# Designing a minibinder against excisionase

The target is excisionase from Eubacteriales: MMASCVTPGTSYMSKYETAVLPEHSAPKKGRAEVPISEKCLLTLEEAAAYTGIGICKLREISNDERCDFVLWNGTKRMLKKDKLKAYLEAAYSI

The starting binder is: SMYMRIMRALESNPEYAAVKPEVERIIRAHHPDEKKKKMVLDIITDNRGEGKPPEQAVAEIRDYLNN

The two are predicted to dock like this:
Amino acid sequence: MMASCVTPGTSYMSKYETAVLPEHSAPKKGRAEVPISEKCLLTLEEAAAYTGIGICKLREISNDERCDFVLWNGTKRMLKKDKLKAYLEAAYSI
Amino acid sequence: SMYMRIMRALESNPEYAAVKPEVERIIRAHHPDEKKKKMVLDIITDNRGEGKPPEQAVAEIRDYLNN
Repeated sequence: MMASCVTPGTSYMSKYETAVLPEHSAPKKGRAEVPISEKCLLTLEEAAAYTGIGICKLREISNDERCDFVLWNGTKRMLKKDKLKAYLEAAYSI
Repeated sequence: SMYMRIMRALESNPEYAAVKPEVERIIRAHHPDEKKKKMVLDIITDNRGEGKPPEQAVAEIRDYLNN
């Protein structure tokens, strides 16, 4: 079942609810909405939501020279979702 | 020095230059060590690289140093 996005009176389009009407969604041009679970690269905010770990901790661990999950898109820090997940699954503490 | 790297990061962007005095005040008040200053630099450069307003970077810096 696809979630829906209601346009008139959108004050209740929750920022913590990602409901989308796929067939009625008609952004003319731009980035398609992709669930975090389907993305390969995450921002710090997305990674924090995905992992439950705070942004400062994620920033700290991704600064480590041994980090294999950070990707720099110019000046923008991105985290490789699958490698981040594998790192956390192997770790006892961070 | 790490302090000067922070100042240069703020100065190199007009919007972020506007909050330089506030960041200087925060750093002076907390006397952060070099590791904490590096995190302050990273907060600035990450927010700037994501196109976020400097006020958000200042808020994150305060939150980080108050903990």

All structures and outcomes below come from computational prediction rather than measurement, so real binding may differ.

1. The first variant is Asp46→Gln, in the binder's third helix. Asp46 rests against the target's Leu44 and forms salt bridges with its Arg59 and Arg77. The variant is far inferior by the score, and the starting design remains the running best. No reliable binding arrangement emerges, probably because a neutral amide cannot replace a carboxylate between positively charged arginines.

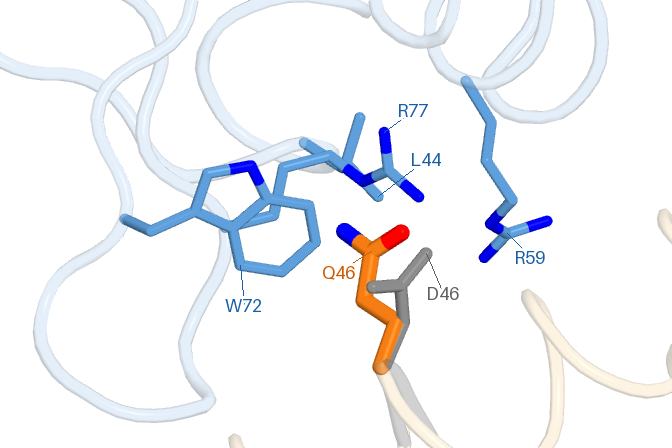
Asp46→Gln is overlaid on the earlier pose near target Leu44, Arg59, Trp72 and Arg77, with the old side chain gray, the new one orange and target residues blue. Dashes in these pictures mark polar contacts in a single prediction; the description keeps to bonds found in a majority of the models.

2. Lys38→Thr/Ile43→Glu changes third-helix residues that only graze the target, at Asn63 and Arg59 respectively. This variant is expected to be a much weaker binder and is dropped. Its placement on the target is uncertain, and the effects of the two mutations cannot be separated.

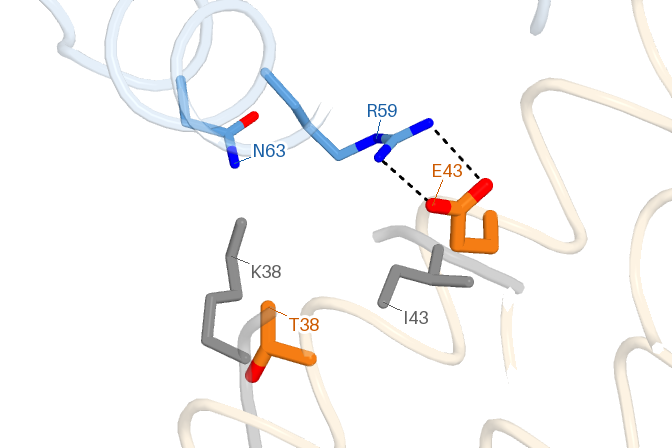
Lys38→Thr/Ile43→Glu is shown with target Arg59 and Asn63.

3. Gly49→Asn adds a side chain where the third helix just brushes the target's Thr75 and Lys76. The variant is superior by the score and becomes the running best. Asn49 hydrogen-bonds to both the side chain and backbone of Thr75, a loop residue, which likely explains the gain. Elsewhere, binder Asp42 acquires a salt bridge with target Arg77, while binder Glu50 leaves target Lys76 and lies near the like-charged Glu45.

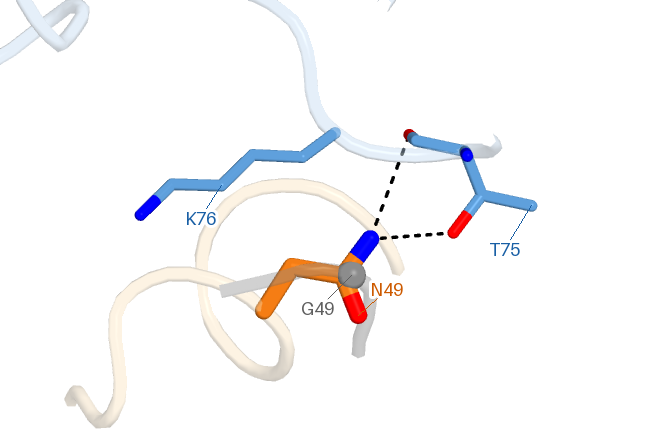
Gly49→Asn is shown with target Thr75 and Lys76.

4. Asp42→Tyr replaces a third-helix residue that touches the target's Arg59, hydrogen-bonds to Asn63 and pairs with Arg77. A weaker binder is expected, so Asp42 stays. Tyrosine lies against Arg59 and Asn63 but makes neither polar bond, suggesting that a bulky ring is a poor exchange in this polar patch.

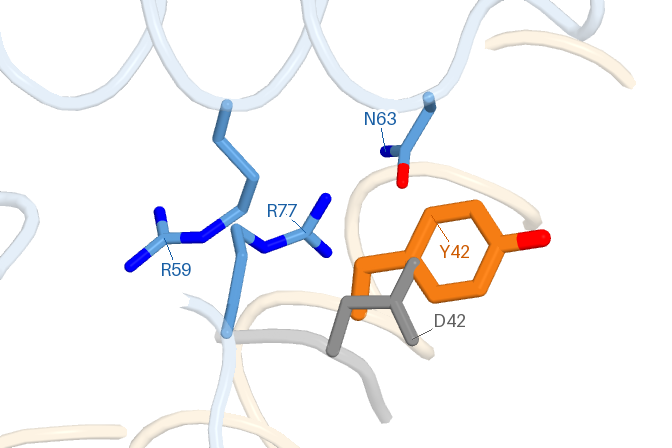
Asp42→Tyr is shown with target Arg59, Asn63 and Arg77.

5. Asp42→Tyr/Asp46→Asn combines that mutation with a change to the aspartate that bridges the target's Arg59 and Arg77. By the score it is far inferior to the running best, and it is discarded. The model cannot place it with confidence. Since Tyr42 alone costs less, the added loss points again to the charge at position 46, as asparagine is nearly the same shape as aspartate.

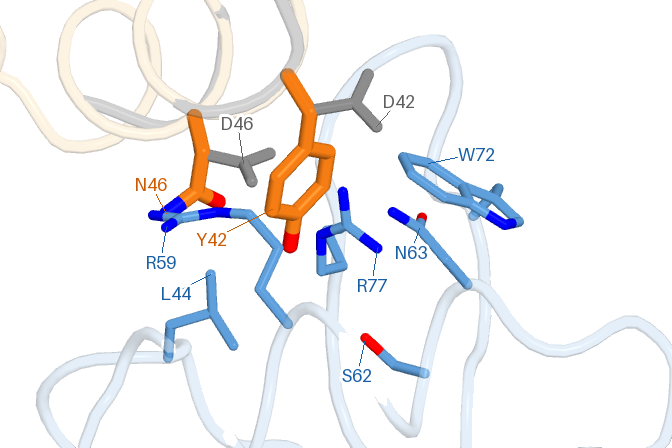
Asp42→Tyr/Asp46→Asn is overlaid on the earlier pose near target Leu44, Arg59, Ser62, Asn63, Trp72 and Arg77.

6. Ile43→Leu swaps one isomer for another at a residue that now leans on the target's Arg59. The result is inferior by the score, and isoleucine is retained. Leucine still touches Arg59, but binder Asp42 loses its salt bridge to target Arg77. The different branching may disturb the local fit, although the contacts do not settle this.

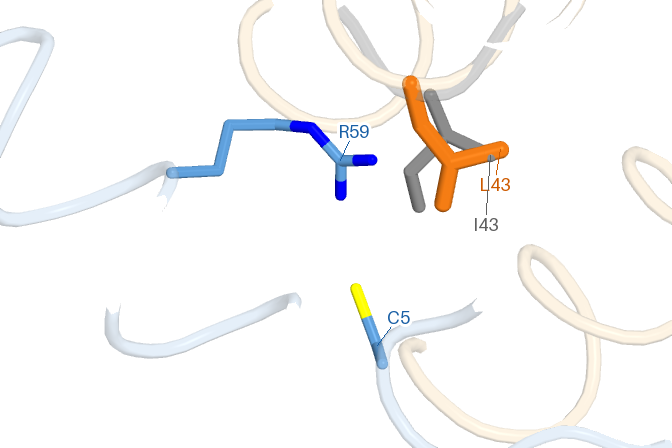
Ile43→Leu is shown with target Cys5 and Arg59, the old binder overlaid on the new pose.

7. Asn49→Thr/Lys52→Arg alters the residue bonded to the target's Thr75 and a loop lysine paired with its Glu45. The variant is expected to bind much more weakly and is not kept. Arg52 preserves the salt bridge, and Thr49 bonds to the Thr75 side chain but not to its backbone. Binder Glu50 gains a salt bridge with target Lys76, while the Asp42 bridge to Arg77 and the Asp46 contact with Leu44 disappear. The missing backbone bond may matter, but neither mutation is isolated.

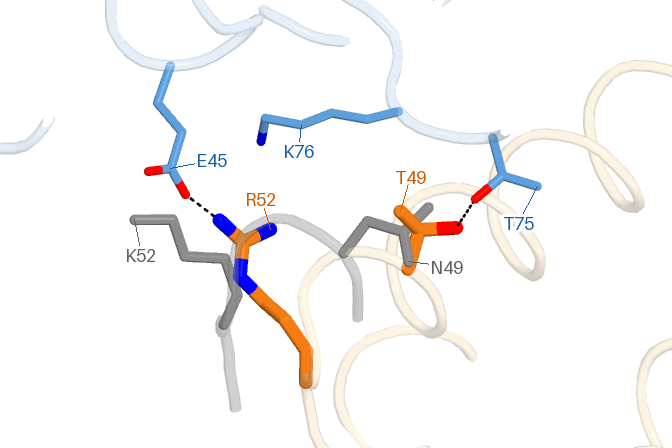
Asn49→Thr/Lys52→Arg is shown with target Glu45, Thr75 and Lys76.

8. Lys52→Ala/Asn66→Gln changes the lysine paired with the target's Glu45 and a fourth-helix residue with no lasting target contact. A stronger binder is expected, and this becomes the running best. Neither new residue holds a contact, but the binder shifts. Its Glu50 now touches target Leu44 and hydrogen-bonds to the Glu45 backbone, and its Asn49 meets Lys76. These gains may outweigh what is lost: the Lys52 salt bridge, the Asp42 bridge to Arg77 and the contact of binder Met39 with target Glu60. Which mutation is responsible is unknown.

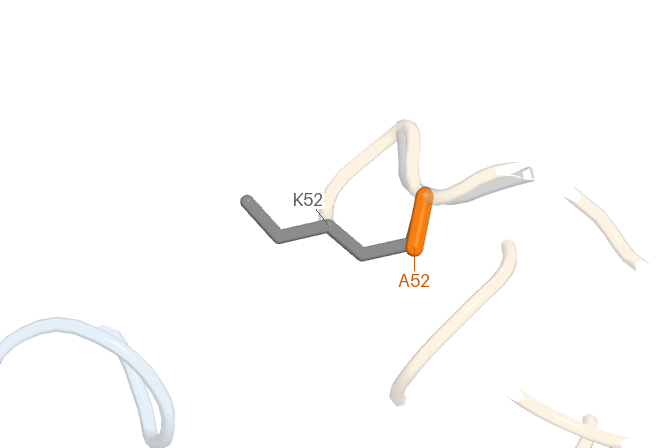
Lys52→Ala is shown with the old binder overlaid on the new pose and no target residue near enough to draw.

9. Arg48→Ile/Ala59→Lys changes residues in the binder's third and fourth helices, neither in steady contact with the target. The variant is superior by the score, and both mutations are carried forward in the running best. The new side chains also stay clear of the target, so the contacts do not explain the gain. An effect on the binder's own fold is possible.

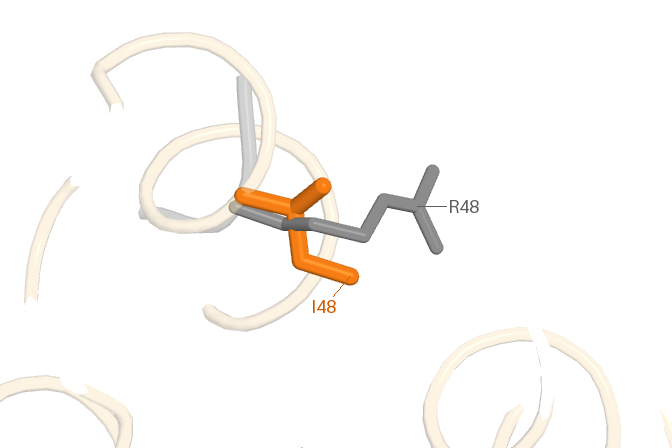
Arg48→Ile is shown with no target residue near enough to draw.

10. Asp42→Ala/Glu60→Arg replaces the binder's hydrogen-bond partner for target Asn63 and its fourth-helix salt-bridge partner for target Arg59. The score is essentially unchanged, and the running best stands. Ala42 touches Arg59, and Arg60 brings a like charge close to it. As the binder shifts, its Met2 and Ile6 reach target Trp72, and Met2 also meets Thr75. These contacts may offset the lost bonds and the loosened hold of binder Asp46 on Arg77 and of Glu50 on Thr43 and Leu44.

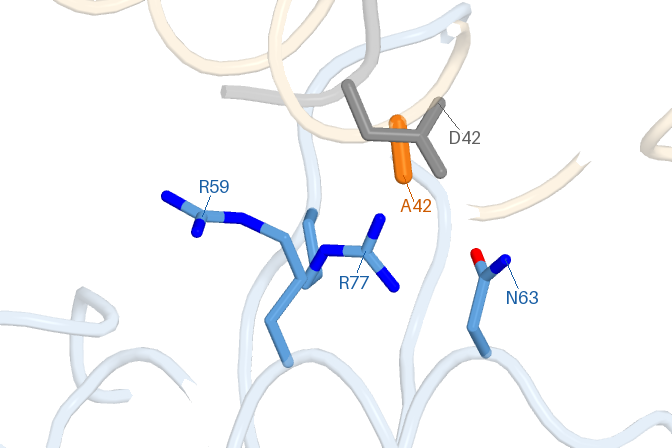
Asp42→Ala is shown with target Arg59, Asn63 and Arg77.

11. Asp42→His changes only the residue hydrogen-bonded to the target's Asn63. This is expected to be a far weaker binder, and it is set aside. Histidine touches Asn63 without bonding, the binder moves, and its Asp46 lies less snugly against target Arg77. Taken with the tyrosine and alanine variants, this suggests that position 42 tolerates a small side chain better than a ring.

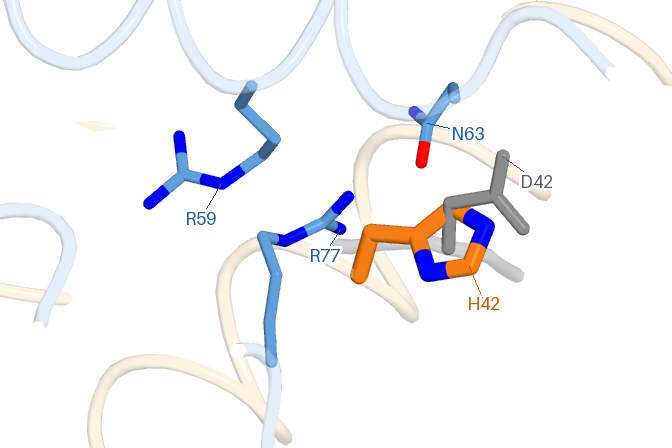
Asp42→His is shown with target Arg59, Asn63 and Arg77.

12. Glu50→Gln neutralizes a third-helix residue that sits against the target's Thr43 and Leu44 and hydrogen-bonds to the backbone of Leu44 and Glu45, close to the negative charge of Glu45. The variant proves far inferior by the score, so Glu50 stays. In a shifted pose, Gln50 touches target Lys76 and makes neither backbone bond. Backbone NH groups at the start of a helix favor a negative partner, and this benefit probably exceeds any repulsion from Glu45.

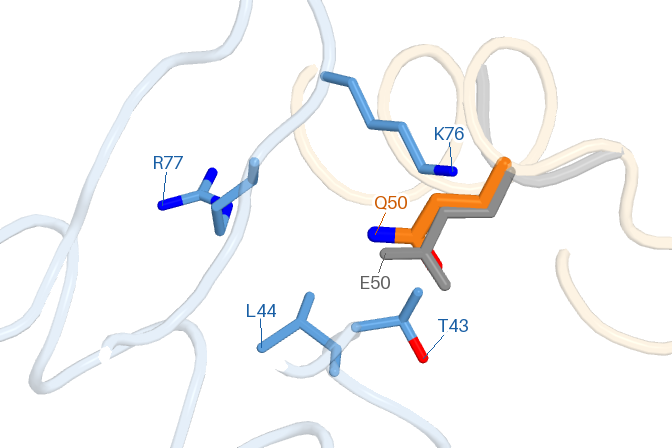
Glu50→Gln is shown with target Thr43, Leu44, Lys76 and Arg77, the old binder overlaid on the new pose.

13. Glu50→Ser puts a short polar side chain in place of the glutamate bonded to the target's Leu44 and Glu45 backbone. Much weaker binding is expected, and the running best is unchanged. Ser50 hydrogen-bonds to target Lys76 instead, the binder shifts, and its Asp46 leans on Arg59 rather than Arg77. Serine seems to lack both the reach and the charge that the backbone site favors.

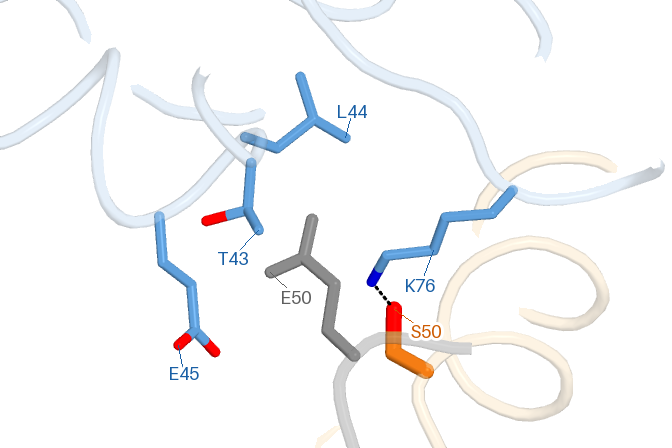
Glu50→Ser is shown with target Thr43, Leu44, Glu45 and Lys76.

14. Asn49→Phe replaces the amide that bonds to the target's Thr75 and touches Lys76. By the score the variant is far inferior, and Asn49 is kept. The ring rests on Thr75 but cannot hydrogen-bond to it, and binder Glu50 loses its hold on target Thr43 and the Glu45 backbone. Binder Met2 and Ile6 reach target Trp72, apparently without making up for the lost polar bonds.

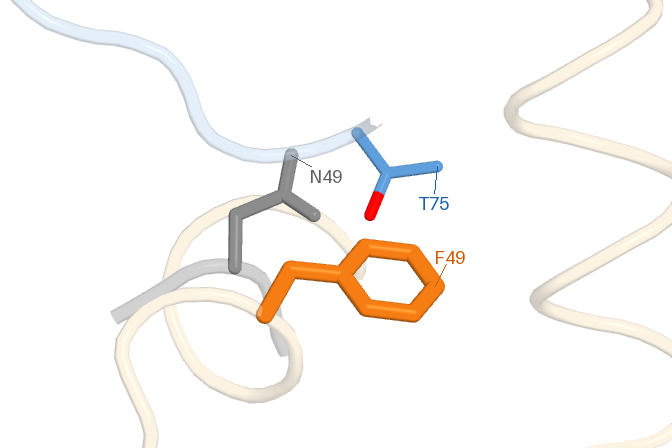
Asn49→Phe is shown with target Thr75, the old binder overlaid on the new pose.

15. Met39→Ala shortens a third-helix side chain lying against the target's Arg59. The variant is expected to be a weaker binder and is not adopted. Alanine keeps no steady contact, and the binder shifts. Methionine probably helps by covering the nonpolar stretch of the arginine side chain.

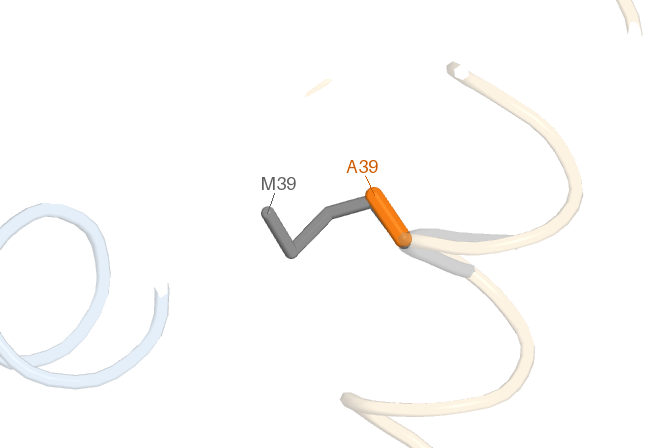
Met39→Ala is shown with the old binder overlaid on the new pose and no target residue near enough to draw.

16. Asn49→Gln/Glu50→Ile changes the neighbors that bond to the target's backbone at Thr75 and at Leu44 and Glu45. The pair is far inferior by the score and is dropped. Gln49 keeps a bond to the Thr75 side chain only, while Ile50 merely skims Thr43, Glu45 and Lys76. Losing the backbone bonds at both sites is a likely cause, though each mutation's share is unclear.

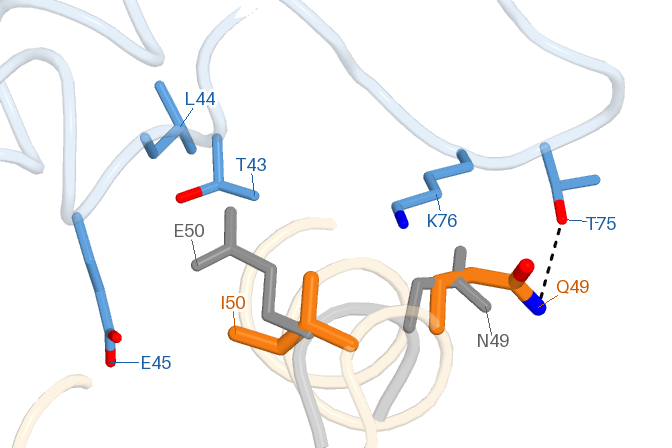
Asn49→Gln/Glu50→Ile is shown with target Thr43, Leu44, Glu45, Thr75 and Lys76.

17. Glu50→Trp/Glu60→Gln replaces the binder glutamates that engage the target's Leu44 and Glu45 backbone and its Arg59. Weaker binding is expected, leaving the running best in place. Trp50 spreads over target Thr43, Lys76 and Met78, and Gln60 hydrogen-bonds to Arg59. In the shifted pose, binder Asn49 loses its bond to the Thr75 side chain, and Asp46 fits less closely against Leu44 and Arg77. The broad ring may recover only part of what is lost.

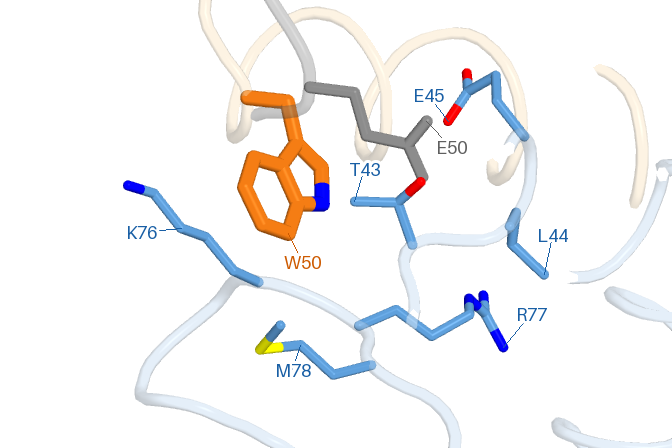
Glu50→Trp is shown with target Thr43, Leu44, Glu45, Lys76, Arg77 and Met78.

18. Glu50→Ile/Gln56→His changes the same backbone-bonding glutamate along with a binder residue in faint contact with the target's Glu45. This variant is inferior by the score and is not retained. Ile50 touches only Thr43, His56 hydrogen-bonds to Glu45, and binder Asp46 loses contact with target Leu44. The drop is smaller than in variant 16, perhaps because Asn49 is intact or because His56 compensates.

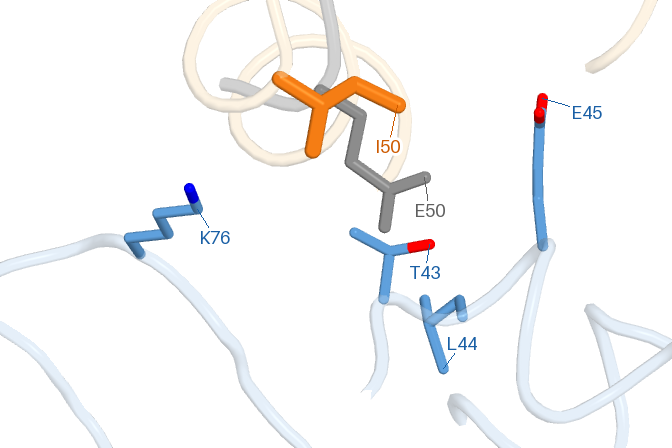
Glu50→Ile is shown with target Thr43, Leu44, Glu45 and Lys76.

The overall best is variant 9, which carries Arg48→Ile/Gly49→Asn/Lys52→Ala/Ala59→Lys/Asn66→Gln. It is far superior to the starting design by the score, and its interface is predicted with confidence.

Its sequence is: SMYMRIMRALESNPEYAAVKPEVERIIRAHHPDEKKKKMVLDIITDNINEGAPPEQAVKEIRDYLQN

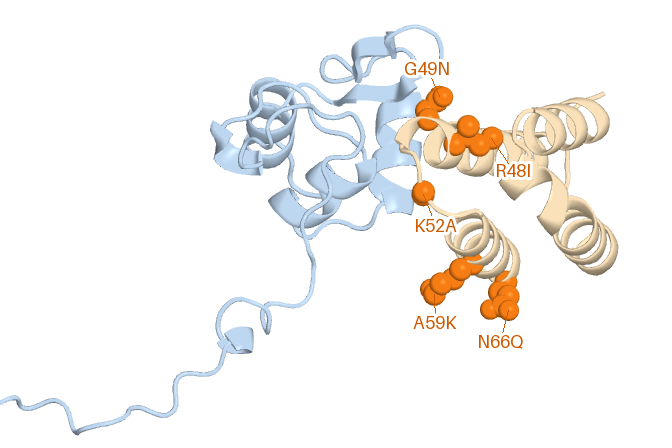
The final complex is shown with the target pale blue, the binder pale orange and the side chains that differ from the start as orange spheres.

The predictions favor a binder whose third helix presents three well-placed polar side chains. Position 46 calls for a negative charge, supplied by aspartate, between the target's Arg59 and Arg77. Position 49 favors asparagine, which reaches both the side chain and backbone of target Thr75. Position 50 favors glutamate, which bonds to the backbone of target Leu44 and Glu45 despite the like charge nearby.

In support, the predictions favor nonpolar Met39 and Ile43 against the target's Arg59, and a small residue at 42, where aspartate bonds to target Asn63. Binder Glu60 adds a salt bridge to Arg59, although it and Asp42 can be replaced together at little predicted cost. The salt bridge from binder position 52 to target Glu45 appears dispensable.

The changes to avoid, by these predictions, are neutral residues at 46 or 50, rings at 42 or 49, leucine at 43 and trimming Met39 to alanine. In general, extra surface contact does not appear to repay the loss of hydrogen bonds to this target's backbone.